The target was a bacterial uroporphyrin-III C-methyltransferase.

Target sequence: MPVTARRVYDEPTSDDGVRVLVDRIWPRGLTKEAARLDEWIKDVAPSAELRVWYGHVPERFPEFRSRYLAELAEPRRQAALQHLRDLSKQGRLTLLTATKDVEHSNAAVLAEVLSDS

Starting minibinder: QSPEALLAYFQKAIQDGSNPSLLKEFIAFLDKEGEKEAEERRKTGGEGEDPDEDDEEYYDKIYYKIIEKFVKYLKSQ

Folding the sequences together gives this model.
């Protein structure tokens, strides 16, 4: 199944399936009930230093993607990534982020990785 | 030194690998304080925060706060 990335503030839909937050820091102004998450897997999020460097500057996205893929290859992140792969095999998986420009986010990179087969 | 200038300095250091001793200290501090901030926000669920604030600026403000703490820490050494 394709893995999708959506903004955590968007209204949940029945097509979301399992809803997983993949940001390191909890979203602003959002209660746990309103988020309607199945899981928060912050261990798969980019490192704090990569996030600081990126600063959500869209021109940096190609390099951000490359650096984030390298981080995901590290052994300490592989267990979290494998868990996400297992969820995606069981049904629809929606990755959630607070990032406004979802197409230039960590969630978009993860969705690509998990959809790659 | 403004928070923006400090952020730009560390962004460049991360990119270039310049001043590796300072960068190593910054990364360790950022990890520790970032995890602390994430856990505190997890507990509050964002209650009392202004939901109208731009989300990208919100994350930047958190890292500005941590950077300011780091500079204060360095001055105290």
């Amino acid at each position: 199944m394709p893995v999708t990335a959506r903004r955590v503030y968007d209204e949940p839909t029945s097509d979301d399936g399992v809803r997983v937050l993949v940001d390191r820091i909890w979203p602003r102004g959002l209660t746990k009930e309103a988020a309607r998450l199945d899981e928060w897997i912050k261990d798969v999020a980019p490192s704090a230093e990569l996030r600081v460097w990126y600063g959500h500057v869209p021109e940096r996205f190609p390099e951000f993607r490359s650096r984030y893929l390298a981080e995901l290859a590290e052994p300490r992140r592989q267990a979290a990534l494998q868990h996400l792969r297992d969820l995606s095999k069981q049904g629809r998986l929606t990755l959630l982020t607070a990032t406004k420009d979802v197409e230039h986010s960590n969630a978009a990179v993860l969705a690509e990785v998990l959809s790659d087969s | 030194q403004s928070p923006e200038a400090l952020l730009a300095y560390f962004q460049k250091a991360i990119q270039d690998g310049s001043n590796p001793s300072l960068l190593k200290e910054f990364i360790a501090f950022l990890d520790k304080e970032g995890e602390k901030e994430a856990e505190e926000r997890r507990k509050t669920g964002g209650e009392g925060e202004d939901p109208d604030e731009d989300d990208e600026e919100y994350y930047d403000k958190i890292y500005y706060k941590i950077i300011e703490k780091f500079v204060k820490y360095l001055k105290s050494q």

Nothing here was measured; every structure and every effect on binding is a computed prediction.

With R42Q+E56Q, predicted affinity rose. Binder Arg42, in helix 2, had rested against target Trp40 with its positive charge close to target Lys32. The glutamine kept that tryptophan contact, added target Trp26 and formed a backbone hydrogen bond with Lys32. In helix 3, binder Glu56 had leaned on target His56, whereas Gln56 only grazed it. Relief of charge repulsion at position 42 is a plausible reason for the gain, but neither swap was tested alone. Both were carried forward.

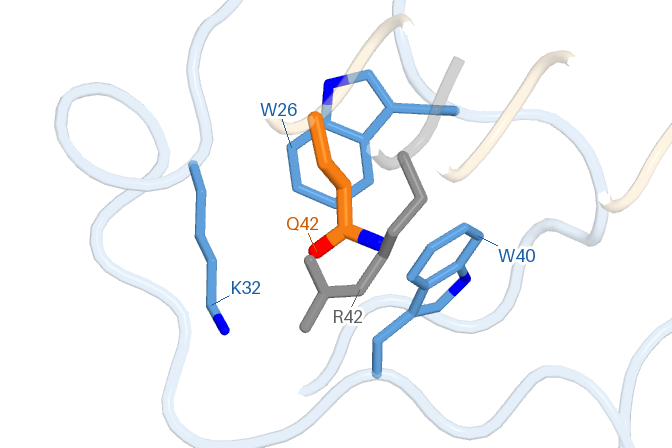
R42Q beside target Trp26, Lys32 and Trp40, with the old side chain gray, the new one orange and target residues blue. Each close-up shows one of several predicted models, with close polar atoms joined by dashes; the description keeps to bonds found in a majority of the models.

P51Y made predicted affinity fall relative to the best design so far. In the loop between helices 2 and 3, binder Pro51 had only brushed target Arg28. The tyrosine reached target Tyr9, but binder Gln42 lost target Trp26 and binder Asp55 lost target Lys100. Proline restricts the backbone, so it may have been holding a useful loop shape, and it stayed.

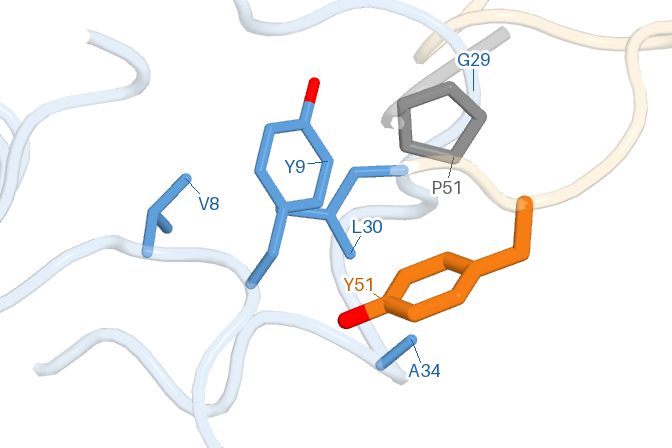
P51Y with target Tyr9, Gly29 and Leu30, the old binder laid onto the new pose.

Predicted affinity also fell with I14G+Q42W, and neither swap was kept. Binder Ile14, in helix 1, had nestled against target Glu49, Val52 and Trp53, while glycine made no lasting contact. Binder Trp42 lay against target Trp26, Lys32 and Trp40 but lacked the glutamine's backbone hydrogen bond. Stripping a hydrophobic side chain from the interface was a likely cost, though this mutant could not separate the two effects.

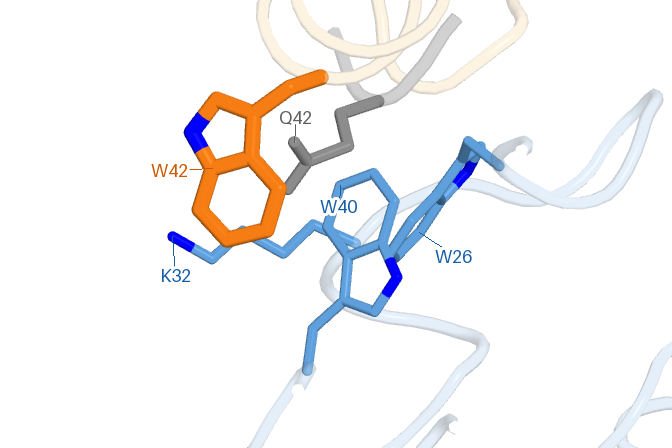
Q42W among target Trp26, Lys32 and Trp40.

For G45L+D50Y, predicted affinity fell sharply. In the binder's loop, Gly45 had made a backbone hydrogen bond with target Leu30, and Asp50 had lightly touched target Arg28. The mutant could not be placed reliably on the target, so there were no new contacts to interpret. Perhaps the loop needed backbone angles that glycine adopts easily, or had no room for the added bulk. The pair was dropped.

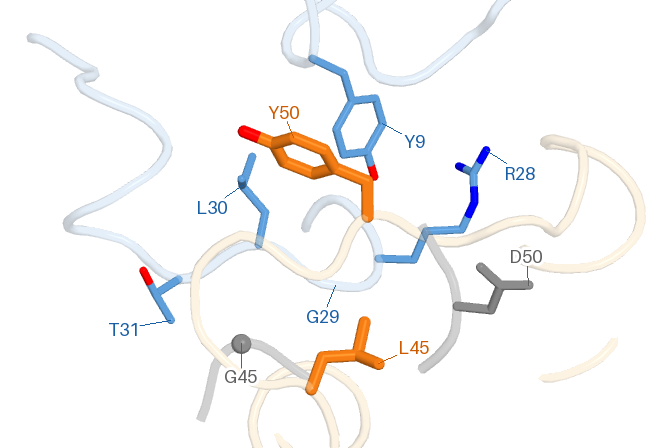
G45L+D50Y laid onto the earlier design's pose, near target Tyr9, Arg28, Gly29 and Leu30.

L30I+Q56D brought another large fall in predicted affinity and was discarded. Binder Leu30, in helix 2, had sat against target Ala48, and binder Gln56 had skimmed target Gly55 and His56. No dependable binding arrangement emerged for the mutant. Isoleucine branches closer to the backbone than leucine, and aspartate is a poor helix former, so either could have contributed.

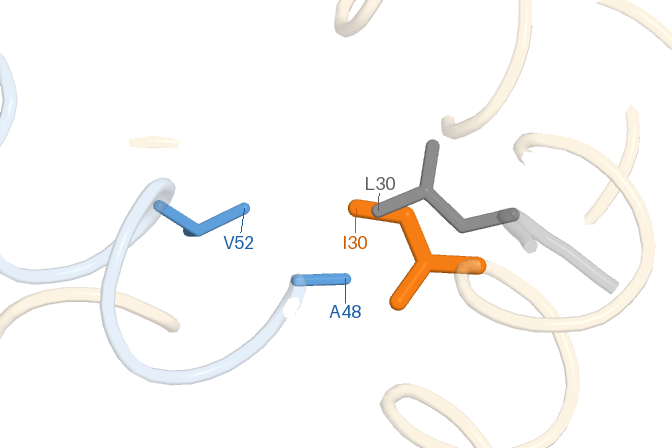
L30I next to target Ala48 and Val52.

T44Y left predicted affinity about level. Binder Thr44, at the end of helix 2, had made only glancing contact with target Thr31, and the tyrosine found no steady partner. Binder Arg41 and Gln42 slipped off target Trp26 without an evident net cost. The ring appeared to offer nothing here, and threonine was retained.

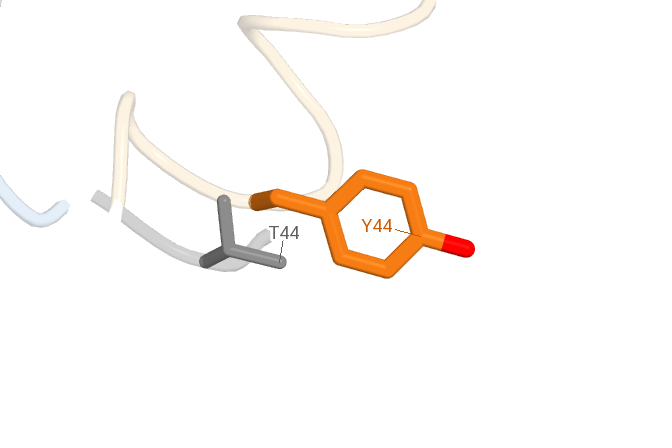
T44Y, with no target residue close enough to be drawn.

With T44G at the same position, predicted affinity fell and the binder's placement became uncertain. Losing the faint contact with target Thr31 hardly explained this, since tyrosine had lost it too. More plausibly, glycine's flexibility loosened the end of the helix leading into the loop. Binder Thr44 again stayed.

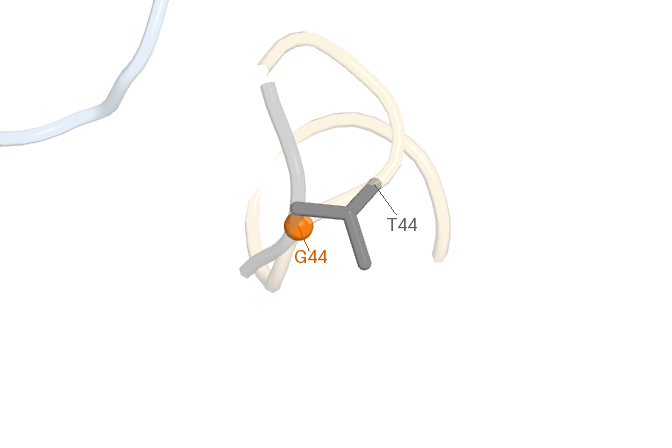
T44G on the binder, with no target residue near enough to show.

The loop swap P51E lowered predicted affinity and was not kept. Like the proline, the glutamate merely brushed target Arg28, forming no salt bridge despite the opposite charges. Binder Gly45 and Glu49 meanwhile lost their hydrogen bonds to the backbone of target Leu30 and Gly29, respectively. Taken with the tyrosine mutant, this suggested that binder Pro51 mattered mainly for loop geometry.

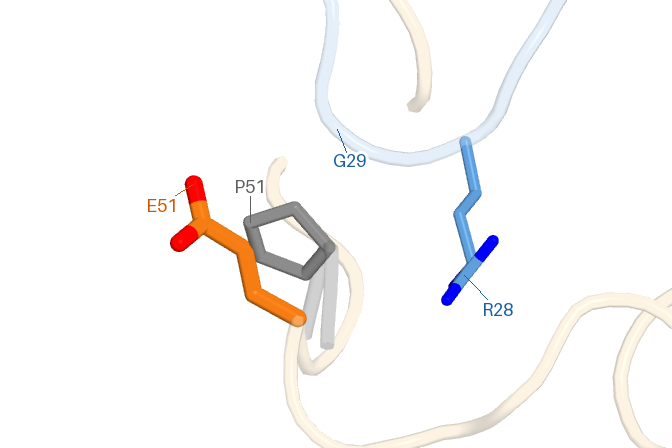
P51E alongside target Arg28 and Gly29.

Predicted affinity fell with L7H, in helix 1, so the leucine remained. Both side chains made only marginal contact with target Val52. Elsewhere, binder Glu49 lost its hydrogen bond to target Gly29, while the gains included a salt bridge from binder Glu35 to target Lys42. These contacts did not clearly explain the result.

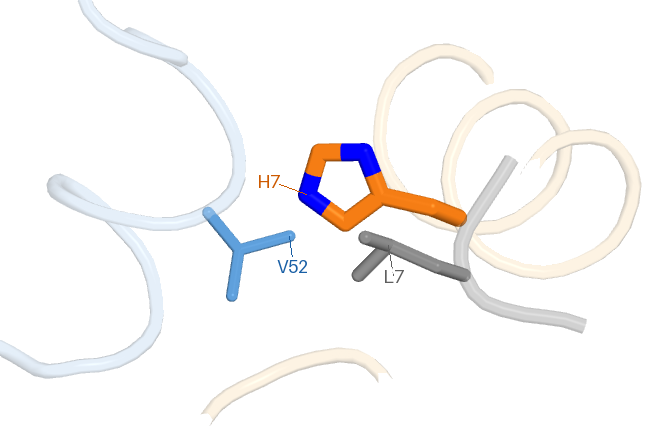
L7H near target Val52.

E49F produced essentially no change in predicted affinity. Binder Glu49, in the loop, had lain along target Arg28 and hydrogen-bonded to the backbone of target Gly29. Phenylalanine gave up that bond but spread across target Tyr9, Arg28 and Gly29. The salt bridge to Arg28 also passed from binder Asp55 to binder Glu53. Gains and losses seemingly cancelled, and the swap was not adopted.

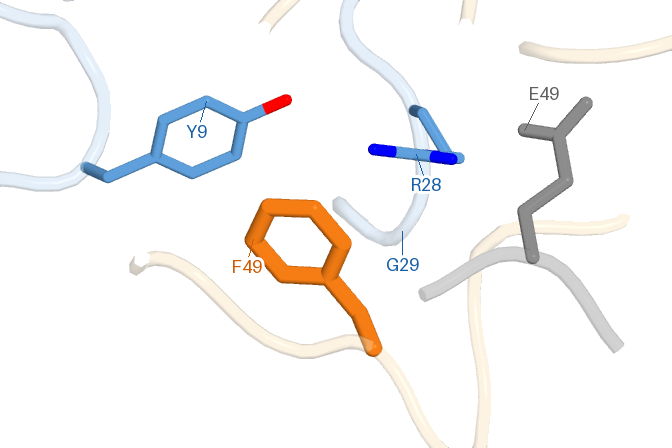
E49F with target Tyr9, Arg28 and Gly29, the old binder laid onto the new pose.

L30H sent predicted affinity steeply down. Where binder Leu30 had met target Ala48, the histidine mutant gave no trustworthy model of the complex. A polar, rigid ring probably suited that small nonpolar patch poorly, and the best design so far kept its leucine.

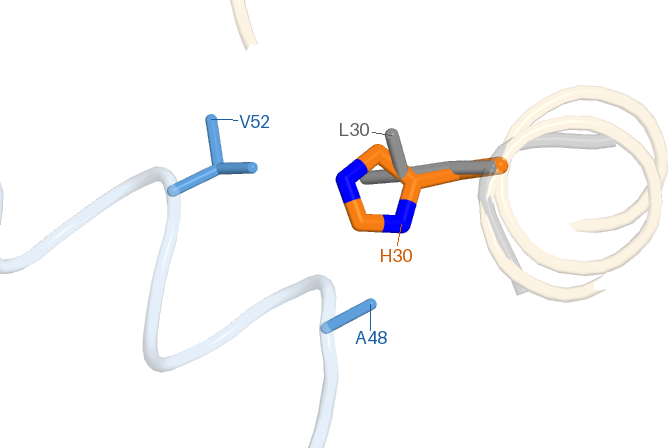
L30H laid onto the earlier design's pose, by target Ala48 and Val52.

With R41V, in helix 2, predicted affinity fell. Valine still touched target Trp26, as the arginine had, but binder Gly45 and Glu49 lost their hydrogen bonds to target Leu30 and Gly29, and binder Asp55 came away from target Lys100. The long, helix-friendly arginine may have helped position the neighboring loop in a way that a short, branched residue could not. It was left in place.

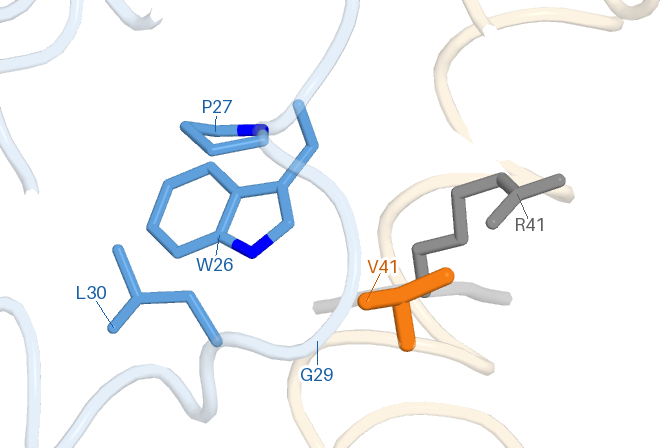
R41V beside target Trp26, Pro27, Gly29 and Leu30.

E53L raised predicted affinity. This binder loop position hydrogen-bonded to target Arg28 through its backbone both before and after, so no new side-chain contact accounted for the gain. Instead, binder Gly45 gained a backbone hydrogen bond to target Trp26 and binder Gly46 one to target Gly29, while helix 2 lost some contact with target Trp26 and Trp40. The loop may have settled more favorably. This mutant became the best design so far.

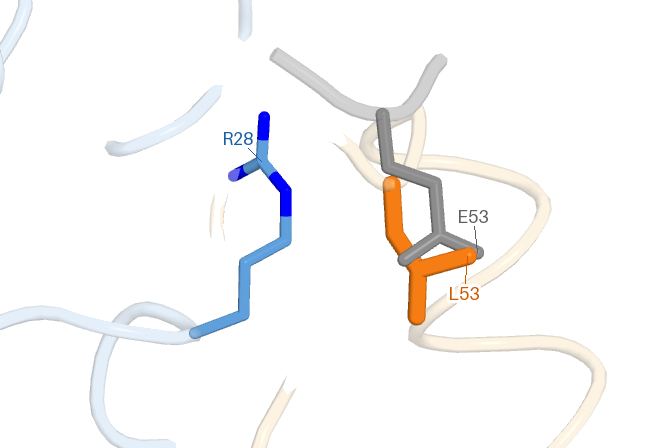
E53L next to target Arg28.

Predicted affinity fell a long way with L30K, which was rejected. Binder Leu30 had by now been touching both Ala48 and Val52 of the target, and with lysine the binder had no reliable position. Burying a charge against nonpolar groups is costly, which could explain this case. Since the histidine and isoleucine-containing mutants had also fared badly, the site seemed to favor leucine's greasiness and possibly its shape.

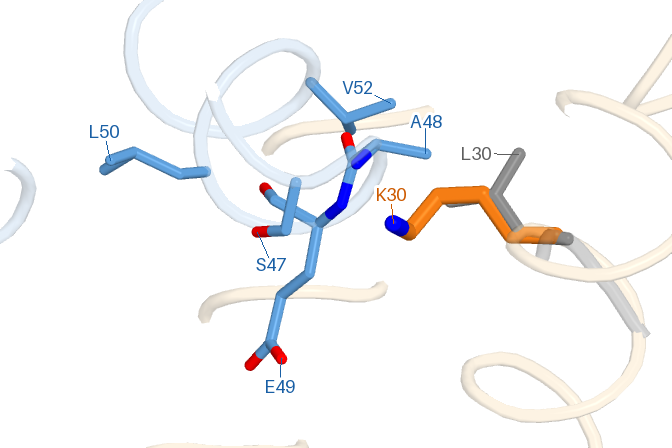
L30K laid onto the earlier design's pose, near target Ala48, Glu49 and Val52.

I14A likewise caused a large fall in predicted affinity. Binder Ile14 had spanned target Glu49, Val52 and Trp53, but alanine reached only the tryptophan, and neighboring binder Gln15 lost its hydrogen bond to that residue. Unlike the earlier glycine swap, this one came alone, giving direct support to the idea that the position needed hydrophobic bulk. Isoleucine stayed.

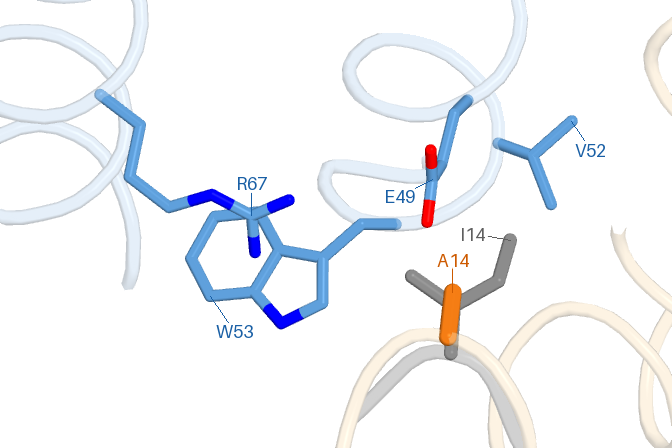
I14A with target Glu49, Val52, Trp53 and Arg67.

For Y58E, in helix 3, predicted affinity fell. Binder Tyr58 had rested on target Ile25 and Arg28 and hydrogen-bonded to the backbone of target Trp26. Glutamate kept only the Arg28 contact, without forming a salt bridge. Binder Asp55 also traded its salt bridges with target Arg7 and Arg28 for one with target Arg51. A ring able to cover nonpolar surface apparently served better than an extra negative charge, and the tyrosine was retained.

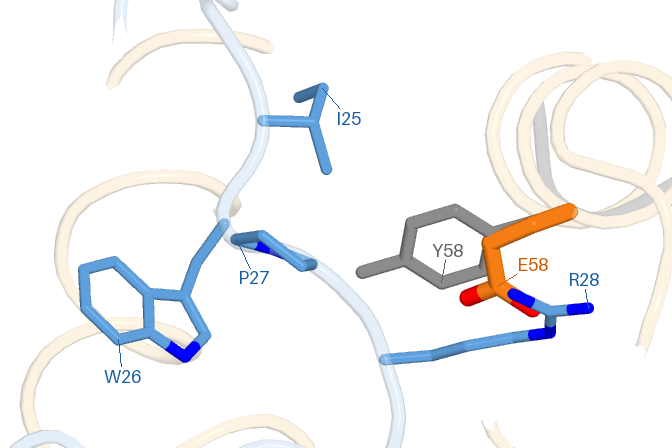
Y58E beside target Ile25, Trp26, Pro27 and Arg28.

With G34E, predicted affinity rose sharply. Binder Gly34, in helix 2, had scarcely reached target Arg24 and Ile25, whereas glutamate formed a salt bridge with target Arg51. Further along the helix, binder Ala38 regained target Trp40 and binder Arg41 engaged target Trp26, although the loop hydrogen bonds that had arrived with E53L disappeared. The new charge pair probably drove the gain, perhaps helped by a steadier helix once the glycine was gone. The swap was carried forward.

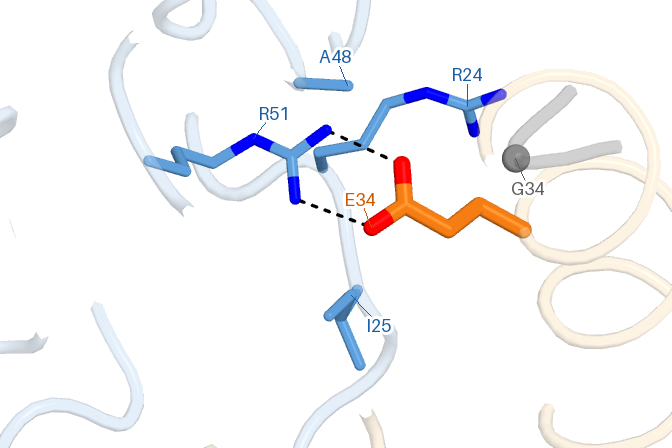
G34E among target Arg24, Ile25, Ala48 and Arg51.

Q42I+D55P made predicted affinity fall heavily and was set aside. Binder Asp55, early in helix 3, had formed a salt bridge with target Arg28, touched target His56 and Thr99, and hydrogen-bonded to the backbone of target Lys100 and Asp101. Proline met only target Ala98. Binder Ile42 held on to target Trp40 but lost Trp26. The vanished polar network looked like the greater loss, though the swaps were not tested separately.

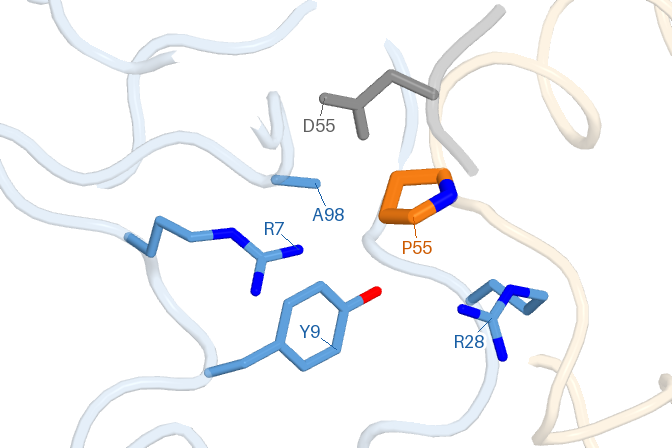
D55P with target Arg7, Tyr9, Arg28 and Ala98, the old binder laid onto the new pose.

Predicted affinity fell with Q56L, and the glutamine was kept. Binder Gln56 had hovered at the edge of target Gly55, His56 and Val57, and leucine pressed more firmly on the histidine. Contacts shifted elsewhere, however: binder Arg41 lost its hydrogen bond to target Trp26, binder Gln42 left that ring, and binder Gly45 lost its bond to target Gly29. Those losses may have outweighed the new contacts.

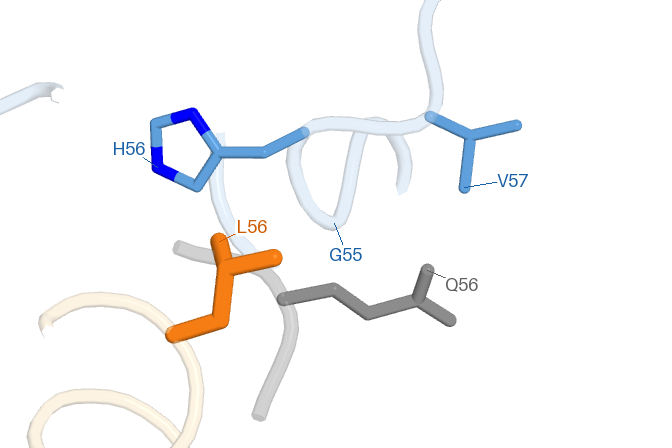
Q56L near target Gly55, His56 and Val57.

The best design overall carried G34E+R42Q+E53L+E56Q. Its predicted affinity was far above that of the start, and its interface was modelled with confidence.

Final sequence: QSPEALLAYFQKAIQDGSNPSLLKEFIAFLDKEEEKEAEERQKTGGEGEDPDLDDQEYYDKIYYKIIEKFVKYLKSQ

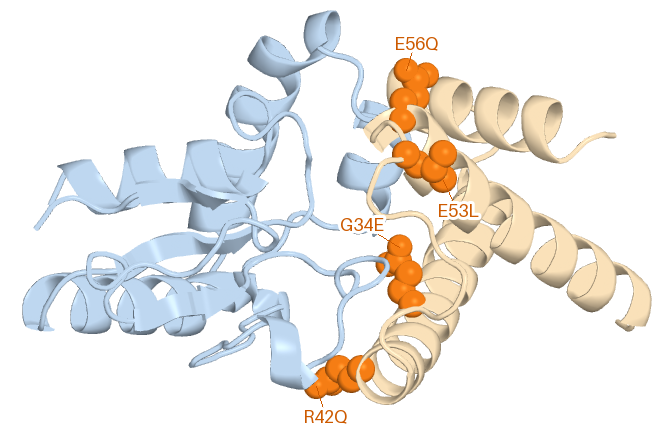
The whole final complex, with the target pale blue, the binder pale orange and the side chains that differ from the start as orange spheres.

Against this target, the predictions favored sizeable aliphatic side chains at binder positions 14 and 30, here isoleucine and leucine, on the target helix bearing Ala48, Val52 and Trp53. They also favored acids placed to reach the target's basic residues. The clearest case was binder Glu34 with target Arg51; the final model also paired binder Glu35 with target Arg24 and Lys42, and binder Asp55 with target Arg28. Around the target stretch from Ile25 to Leu30, the preferred binder residues were a long arginine at 41, an aromatic tyrosine at 58, and a loop that bonded largely through its backbone, with Gly45, Pro51 and Leu53. Neutral glutamines at binder positions 42 and 56 were favored as a pair.

The predictions argued against shrinking binder position 14, putting polar or charged groups at 30, placing glycine at 44 or replacing Pro51. Histidine at 7, valine at 41, leucine at 56 and glutamate at 58 were also disfavored, and extra aromatic rings at 44 or 49 brought no predicted benefit.